Engineer: The target is a bacterial HTH arsR-type domain-containing protein: MEEGMKMDKLTNTFKVLSDDTRLRILMLLYMQDLCVCQMCGILQISQPSVSKNLAKLRDMNIVIDTRKEKFIEYSIMRDNQDNTFLISILTQLQDNLEKYPVLLDDNQRILDKDHFLNLCDNKSN

The starting minibinder is: NNLDKEIKETAQEIIDVFEERGQDKYLIKHLKVVKKEGVKSKSDLKDRIFLAKLIIAVYKDDEEVQKLAKKLLKLLEKKQ

The predicted pose of the binder on its target:
């Protein structure tokens, strides 16, 4: 939709991706929907840091949180047309994952996501 | 002759290649779960698809692994 793609939305996409932590979070969520505890364990980053970045991404309508019985699960808002370019960049990064060792290591730890789920109880948001 | 049998067989073919080469005990561990259990749920299906995609990314320049991992991915996507 041409009228919905403005320069400020384009520029904000690059600003979002310019932070290492946010890029790593988005690469995980590109691959799977995850809770905060899983992201903390996979990324090896503190919960306050992950939560702060998720709040920013939610405020920008890039991610959405969905309540599950025991935890809150985060997803990329793929149906939002404003996110199409962002998603295309994440696709390119995933297609070349072997060139980015930090992202590759993050993605490999997704295989163990259930290990970190035990840390994600009713108190996790 | 069903899709689950083909998924398990393809997972075993990848395991065999990795074991013969002495490669990637971590990926072998997860492929063995696929061989034993197949796809039990929609949640498992998502995890299995991720595993196949990861193997494709890690072994991008390995023609034999690429062929098998892409076959596994296509079989899993048929169950979606």
């Amino acid at each position: 939709m041409e009228e919905g793609m403005k320069m400020d939305k384009l520029t904000n996409t690059f600003k979002v991706l310019s932070d290492d932590t946010r890029l790593r979070i988005l690469m995980l969520l590109y691959m799977q929907d995850l809770c905060v505890c899983q992201m903390c364990g996979i990324l090896q980053i503190s919960q306050p840091s992950v939560s702060k970045n998720l709040a920013k991404l939610r405020d920008m309508n890039i991610v959405i949180d969905t309540r599950k019985e025991k935890f809150i699960e985060y997803s990329i808002m793929r149906d939002n047309q404003d996110n199409t370019f962002l998603i295309s960049i994440l696709t390119q990064l995933q297609d070349n994952l072997e060139k980015y060792p930090v992202l590759l290591d993050d993605n490999q730890r997704i295989l163990d996501k259930d290990h970190f789920l035990n840390l994600c109880d009713n108190k996790s948001n | 002759n069903n899709l689950d049998k083909e998924i398990k067989e393809t997972a075993q073919e990848i395991i065999d290649v990795f074991e013969e080469r002495g490669q990637d005990k971590y990926l072998i561990k997860h492929l063995k779960v696929v061989k034993k259990e197949g796809v039990k749920s929609k949640s498992d299906l998502k995890d299995r698809i991720f595993l196949a995609k990861l193997i494709i990314a890690v072994y991008k320049d390995d023609e034999e692994v690429q062929k098998l991992a892409k076959k596994l991915l296509k079989l899993l996507e048929k169950k979606q």

Analyst: Every structure and binding outcome here is a computational prediction, with no experimental measurement behind it.

Engineer: What does K46E do? The binder's K46, on helix 3, only grazes the target's Q32.

Analyst: The candidate ranks lower than the starting design, which remains the running best. The model cannot place it reliably, and so faint a contact does not explain why.

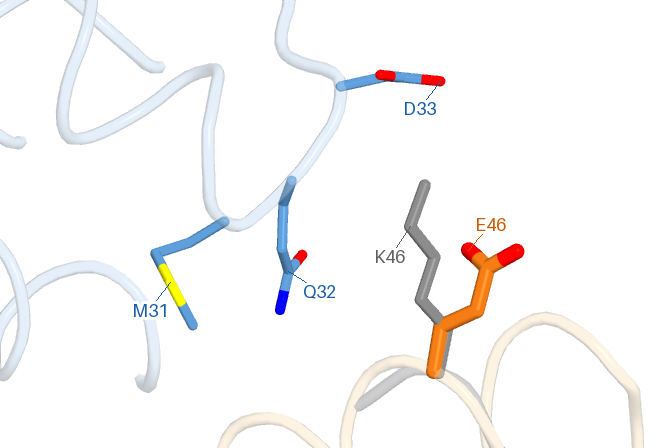
K46E laid onto the earlier design's pose near M31, Q32 and D33, with the old side chain gray, the new one orange and target residues blue. Only one of the repeated predictions is pictured each time, with dashes for its possible hydrogen bonds; a bond that most other predictions lack is treated as absent in the text.

Engineer: And L51M, where the binder's helix 3 leucine rests against the target's L111?

Analyst: It ranks about the same and is not kept. M51 still meets L111, suggesting that either hydrophobic side chain serves. Elsewhere, the binder's K60 loses its hydrogen bond to the target's N96.

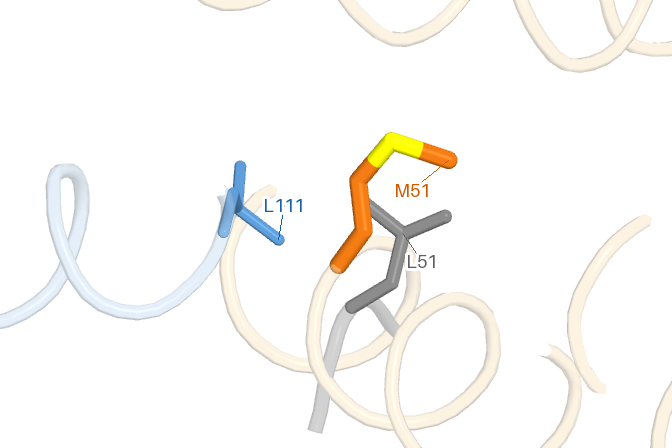
L51M beside the target's L111.

Engineer: How about F50I+A57I? On helix 3, F50 contacts the target's M31, N107, I110 and L111, while A57 touches its L97.

Analyst: This candidate is predicted to bind more tightly and becomes the running best. I50 meets M31, Q32 and I110, and I57 keeps L97, although K60's bond to N96 is lost. Isoleucine may fill the space beside L97 better than alanine, but neither substitution can be credited alone.

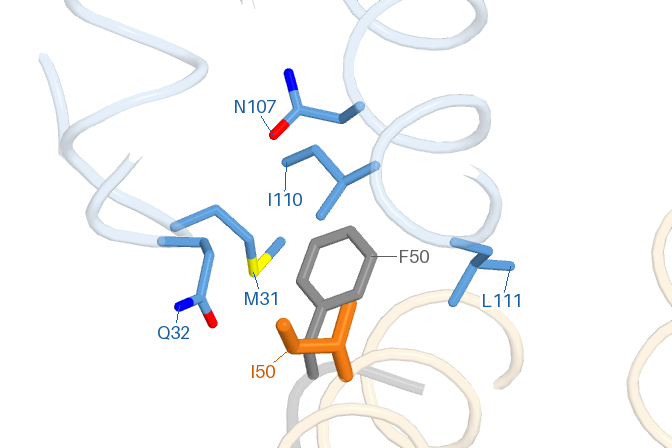
F50I with the target's M31, Q32, N107, I110 and L111.

Engineer: The binder's S43, also on helix 3, just brushes the target's K113. What about S43R?

Analyst: Predicted binding is essentially unchanged, so S43 stays. The arginine forms a salt bridge with the target's D114 but also approaches the positive K113, and attraction and repulsion may cancel.

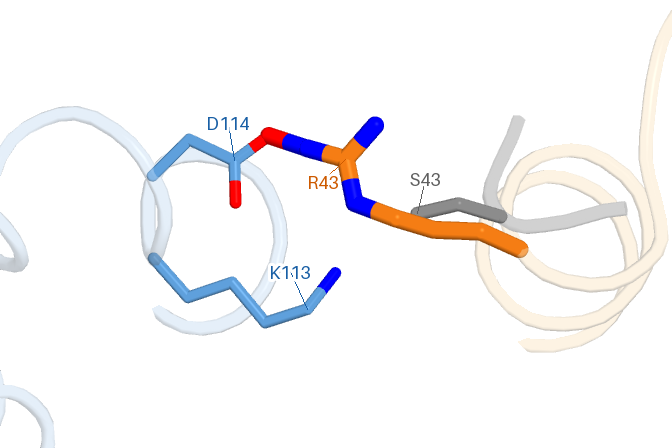
S43R near the target's K113 and D114.

Engineer: What happens with I57N, at the binder's contact with the target's L97?

Analyst: It is less likely to bind, by the model, and is dropped. No dependable binding arrangement emerges. A polar amide is probably a poor partner for leucine, which supports keeping this position hydrophobic.

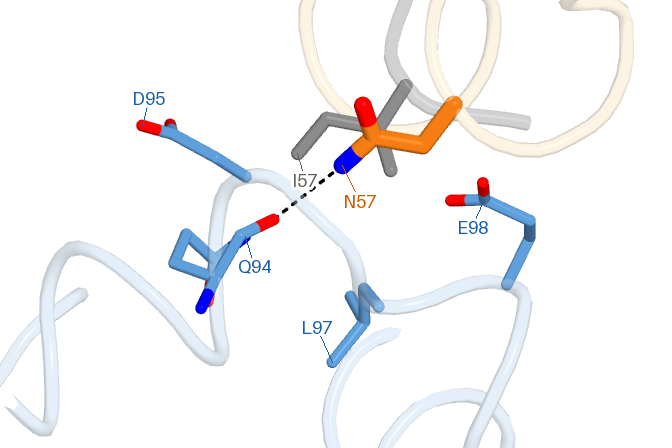
I57N with the target's Q94, D95, L97 and E98.

Engineer: Take S43E+V58Y. S43 lightly touches the target's K113, and V58, on helix 3, skims its L104 and Q108.

Analyst: The pair ranks far lower, with an uncertain placement, and is discarded. Tyrosine may be too bulky beside L104, or glutamate may be repelled by the target's D114; the effects cannot be separated.

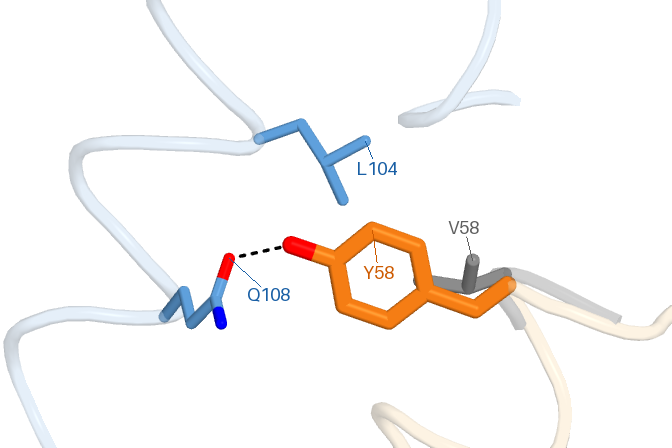
V58Y near the target's L104 and Q108.

Engineer: And H30F+I50F? H30, on helix 2, now lies against the target's L111 and hydrogen-bonds to its D112. I50 contacts its M31, Q32 and I110.

Analyst: Predicted binding is much weaker, so neither is kept. The model finds no convincing complex. The starting design accommodates F50, so suspicion leans toward H30F, which removes the ring nitrogens able to bond with D112.

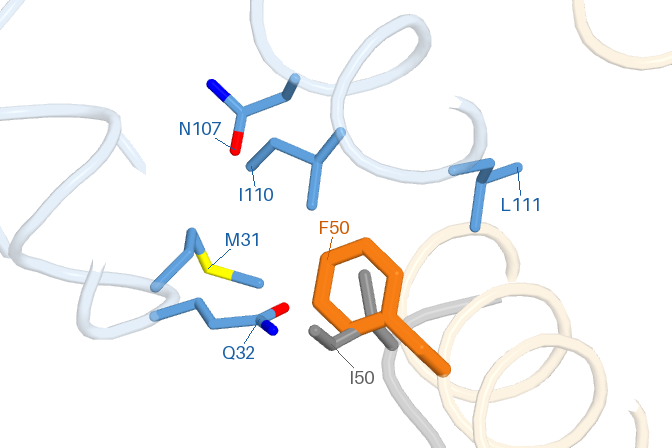
I50F among the target's M31, Q32, N107, I110 and L111.

Engineer: What of L51M+K60E? L51 meets the target's L111. K60, in a binder loop, hydrogen-bonds to the backbone of the target's D95 and lies along its E98, forming a salt bridge.

Analyst: By the model, this candidate is far less likely to bind, and it is set aside without a reliable pose. L51M alone is neutral in the starting design, which points toward K60E. Glutamate cannot donate that hydrogen bond and would face a like charge.

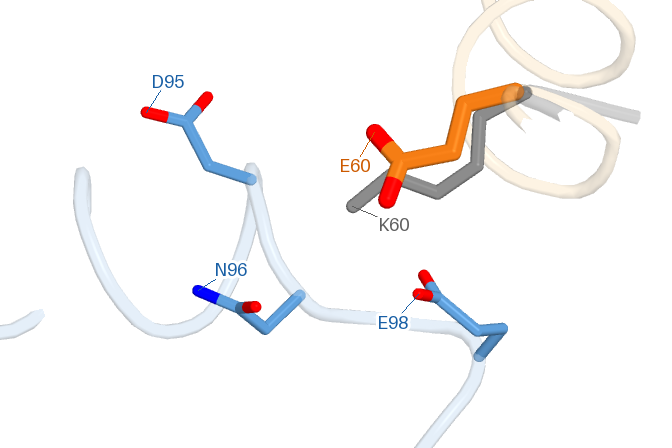
K60E near the target's D95, N96 and E98.

Engineer: Consider K29Y+H30M on helix 2. K29 forms a salt bridge with the target's D112, and H30 engages both D112 and L111.

Analyst: It ranks much lower, leaving the running best unchanged. Its position on the target is unresolved. Giving up the charge and the histidine together plausibly leaves D112 poorly partnered.

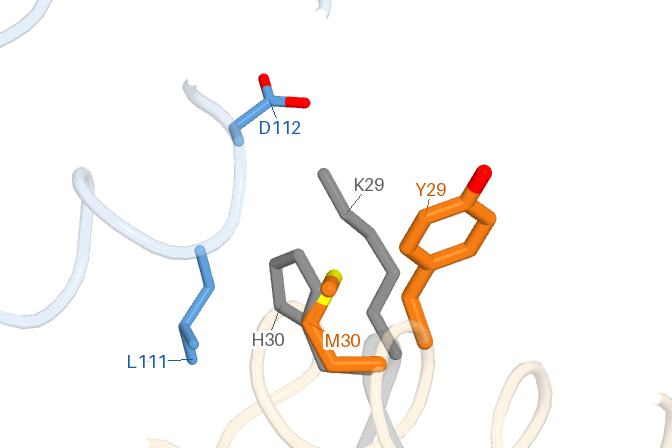
H30M and K29Y beside the target's L111 and D112.

Engineer: How does K29N+I57T fare, given K29's salt bridge to the target's D112 and I57's contact with its L97?

Analyst: It is predicted to bind more weakly and is not retained. The model settles on no clear arrangement. Asparagine lacks the charge, and threonine offers L97 less hydrophobic surface, so either could contribute.

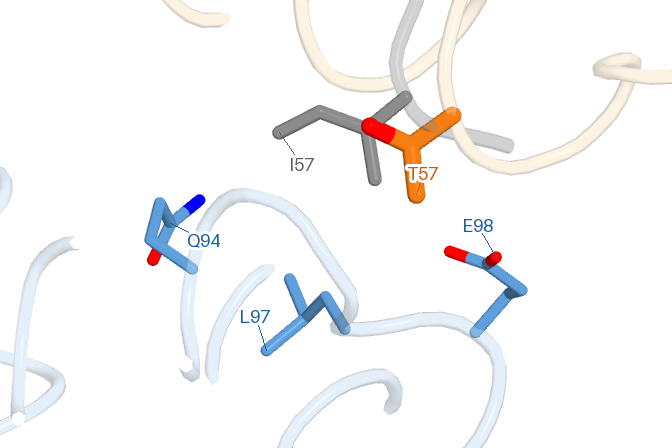
I57T with the target's Q94, L97 and E98.

Engineer: What about D47N? This helix 3 aspartate forms a salt bridge with the target's K113 while sitting close to its negative D114.

Analyst: The candidate is more likely to bind, by the model, and takes over as the running best. N47 hydrogen-bonds to K113 and to the backbone of the target's L111, and also nestles against L111. The neutral amide probably helps by removing repulsion from D114 and adding a hydrogen-bond donor, outweighing the lost salt bridge.

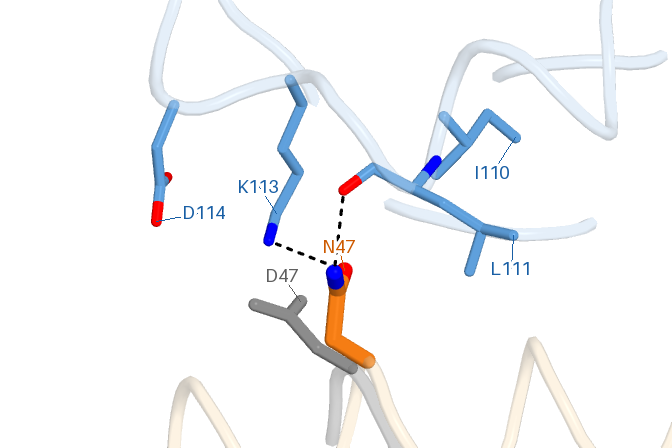
D47N with the target's I110, L111, K113 and D114.

Engineer: And K29M+L54F? K29 now only grazes the target's D112, while L54, on helix 3, sits against its N107, Q108 and L111.

Analyst: This one ranks far lower and is dropped, with no trustworthy pose. Since K29 makes so little contact, an aromatic ring crowding the site of L54 is the likelier cause, though it is not isolated.

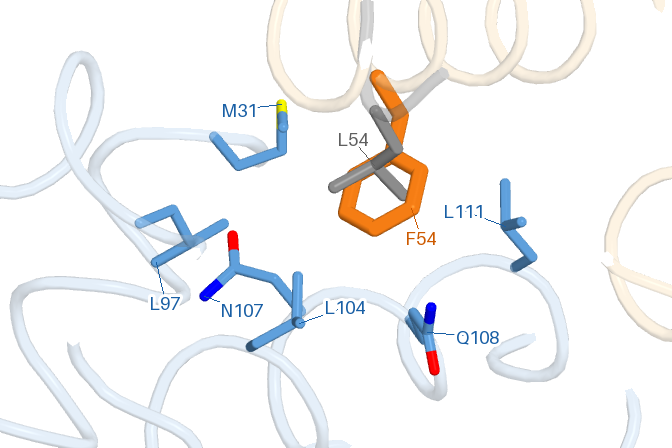
L54F among the target's M31, L97, L104, N107, Q108 and L111.

Engineer: What does K29E+K60R give? K29 skims the target's D112, and K60 holds its D95 backbone and E98.

Analyst: Weaker predicted binding, so both lysines stay. E29 has no lasting target contact. R60 preserves the hydrogen bond and salt bridge but no longer lies snugly along E98. That looser fit, or a negative charge near D112, could account for the decline.

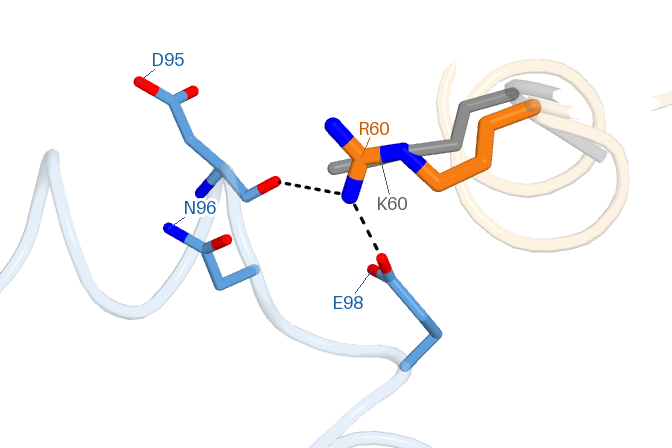
K60R with the target's D95, N96 and E98.

Engineer: How about K46E+V58I? K46 brushes the target's Q32, and V58 now rests on its L104.

Analyst: The pair ranks higher and is carried forward as the running best. E46 still only brushes Q32, and I58 keeps L104, perhaps covering it more fully. K46E alone ranks lower in the starting design, which hints at V58I, but the surrounding sequence has changed, so credit is uncertain.

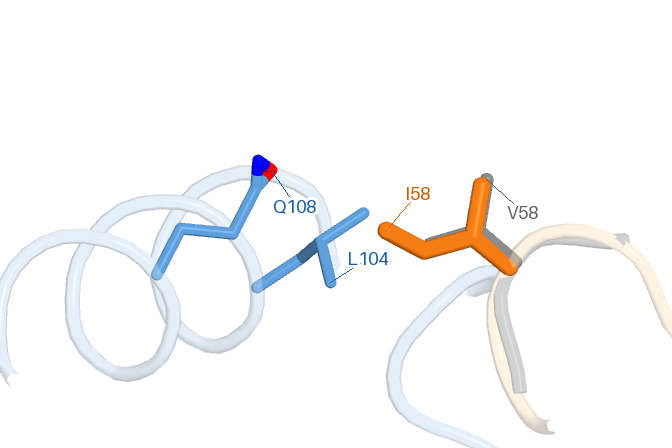
V58I near the target's L104 and Q108.

Engineer: Take K29E+I57V. K29 is marginally in contact with the target's D112, and I57 meets its Q94 and L97.

Analyst: It is less likely to bind, by the model, and neither substitution is kept. E29 again has no stable contact, while V57 touches the target's D95 and L97, losing Q94. The shorter side chain may fit less well, but K29E appears in another lower-ranked pair and could be responsible.

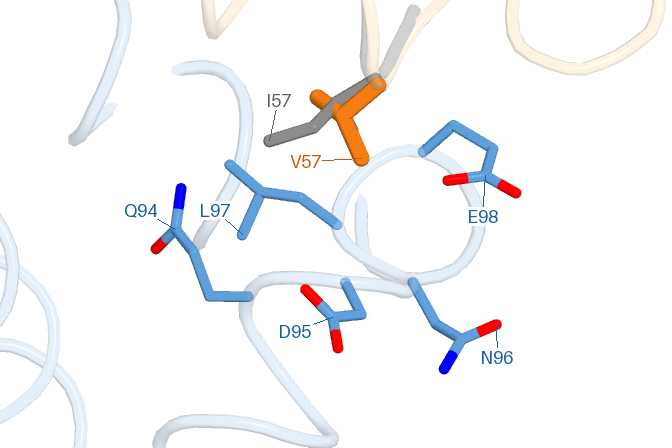
I57V with the target's Q94, D95, N96, L97 and E98.

Engineer: And L27P+N47E? L27, on helix 2, lightly touches the target's L111, while N47 hydrogen-bonds to its L111 backbone and K113.

Analyst: The model predicts far weaker binding and cannot position the candidate with confidence, so it is discarded. Proline may distort helix 2, while glutamate removes the amide donor and returns a negative charge near the target's D114.

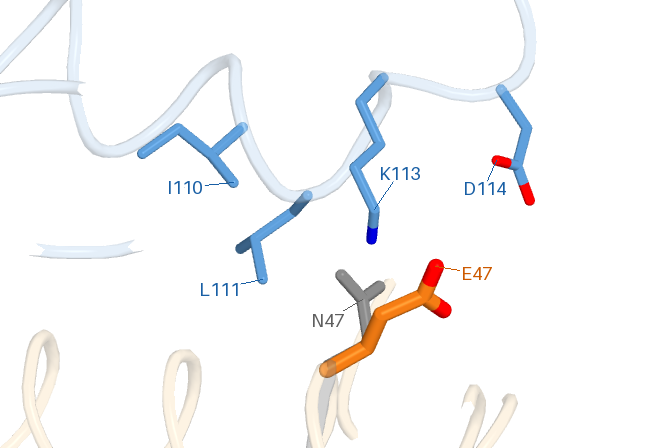
N47E laid onto the earlier design's pose near the target's I110, L111, K113 and D114.

Engineer: What of H30I+I58L? H30 engages the target's L111 and D112, and I58 contacts its L104.

Analyst: It ranks much lower, and the running best stands. No reliable complex emerges. Isoleucine cannot replace histidine's hydrogen bond, and leucine's different branching may also suit L104 less well.

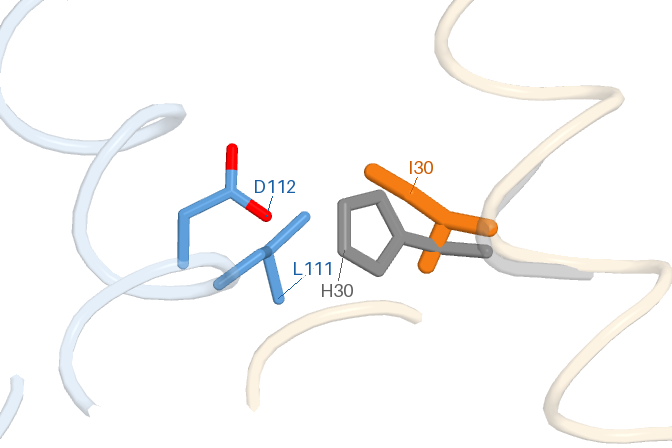
H30I laid onto the earlier design's pose beside the target's L111 and D112.

Engineer: Consider H30M+L54T, changing the same histidine and the leucine that meets the target's N107, Q108 and L111.

Analyst: By the model it is much less likely to bind, and it is dropped with its placement in doubt. Methionine forfeits the bond to D112, and threonine probably underfills the leucine's site. Every candidate replacing H30 falls sharply, though each carries another substitution too.

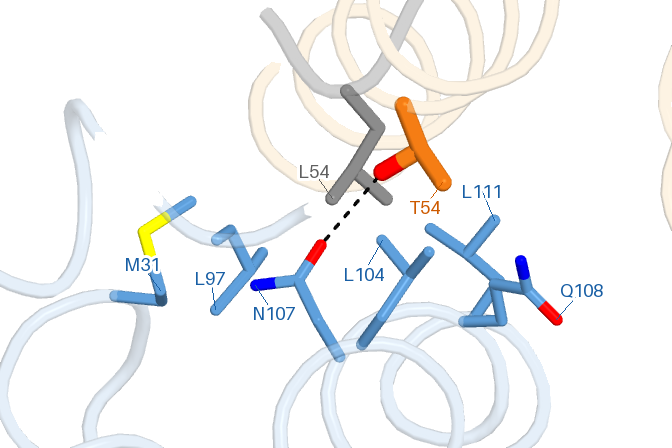
L54T among the target's M31, L97, L104, N107, Q108 and L111.

Engineer: What about D61K+K79L? Neither D61, in a binder loop, nor K79, on helix 4, makes steady contact with the target.

Analyst: This candidate ranks higher and becomes the running best. The new residues make no steady target contact either, so contacts do not explain the gain. An effect on the binder's fold or overall electrostatics is conceivable.

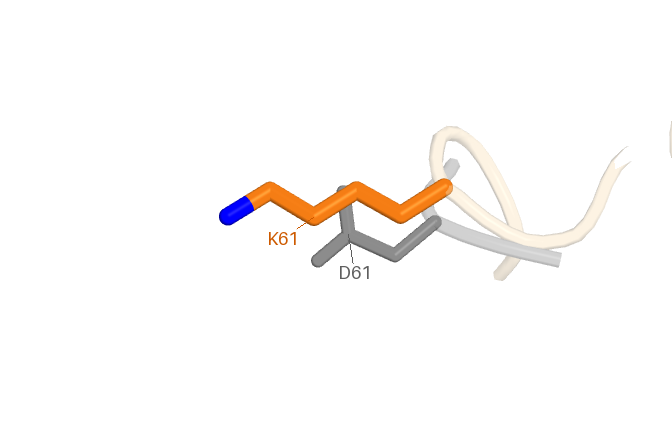
D61K, with no target residue close enough to be drawn.

Engineer: Which design comes out best overall?

Analyst: That last candidate, carrying K46E+D47N+F50I+A57I+V58I+D61K+K79L. It ranks far higher than the start and has a confidently predicted interface. Its sequence is: NNLDKEIKETAQEIIDVFEERGQDKYLIKHLKVVKKEGVKSKSDLENRIILAKLIIIIYKKDEEVQKLAKKLLKLLEKLQ

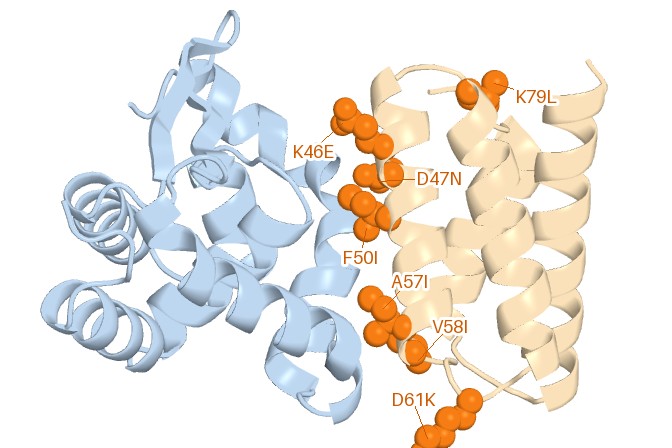
The whole final complex, with the target pale blue, the binder pale orange and side chains differing from the start as orange spheres.

Engineer: So what does this target want from a binder?

Analyst: The predictions favor a hydrophobic face on helix 3. The binder's I50 meets the target's M31, Q32 and L111; L51 meets L111, where methionine is also tolerated; and L54 meets N107, Q108 and L111. Isoleucines at binder positions 57 and 58 cover the target's L97 and L104.

Around that face, they favor specific polar partners. The binder's Y26 hydrogen-bonds to the target's Q108 backbone and D112, and H30 bonds to D112 while touching L111. A neutral N47 serves the L111 backbone and K113, and a positive K60 holds the D95 backbone and E98.

They argue against polar residues at binder position 57, negative charges at 29, 47 or 60, aromatic bulk at 54 or 58, a small polar residue at 54, proline in helix 2, and replacing H30. Most of those warnings come from paired substitutions, so they are less certain than the preferences for I57 over asparagine and N47 over aspartate.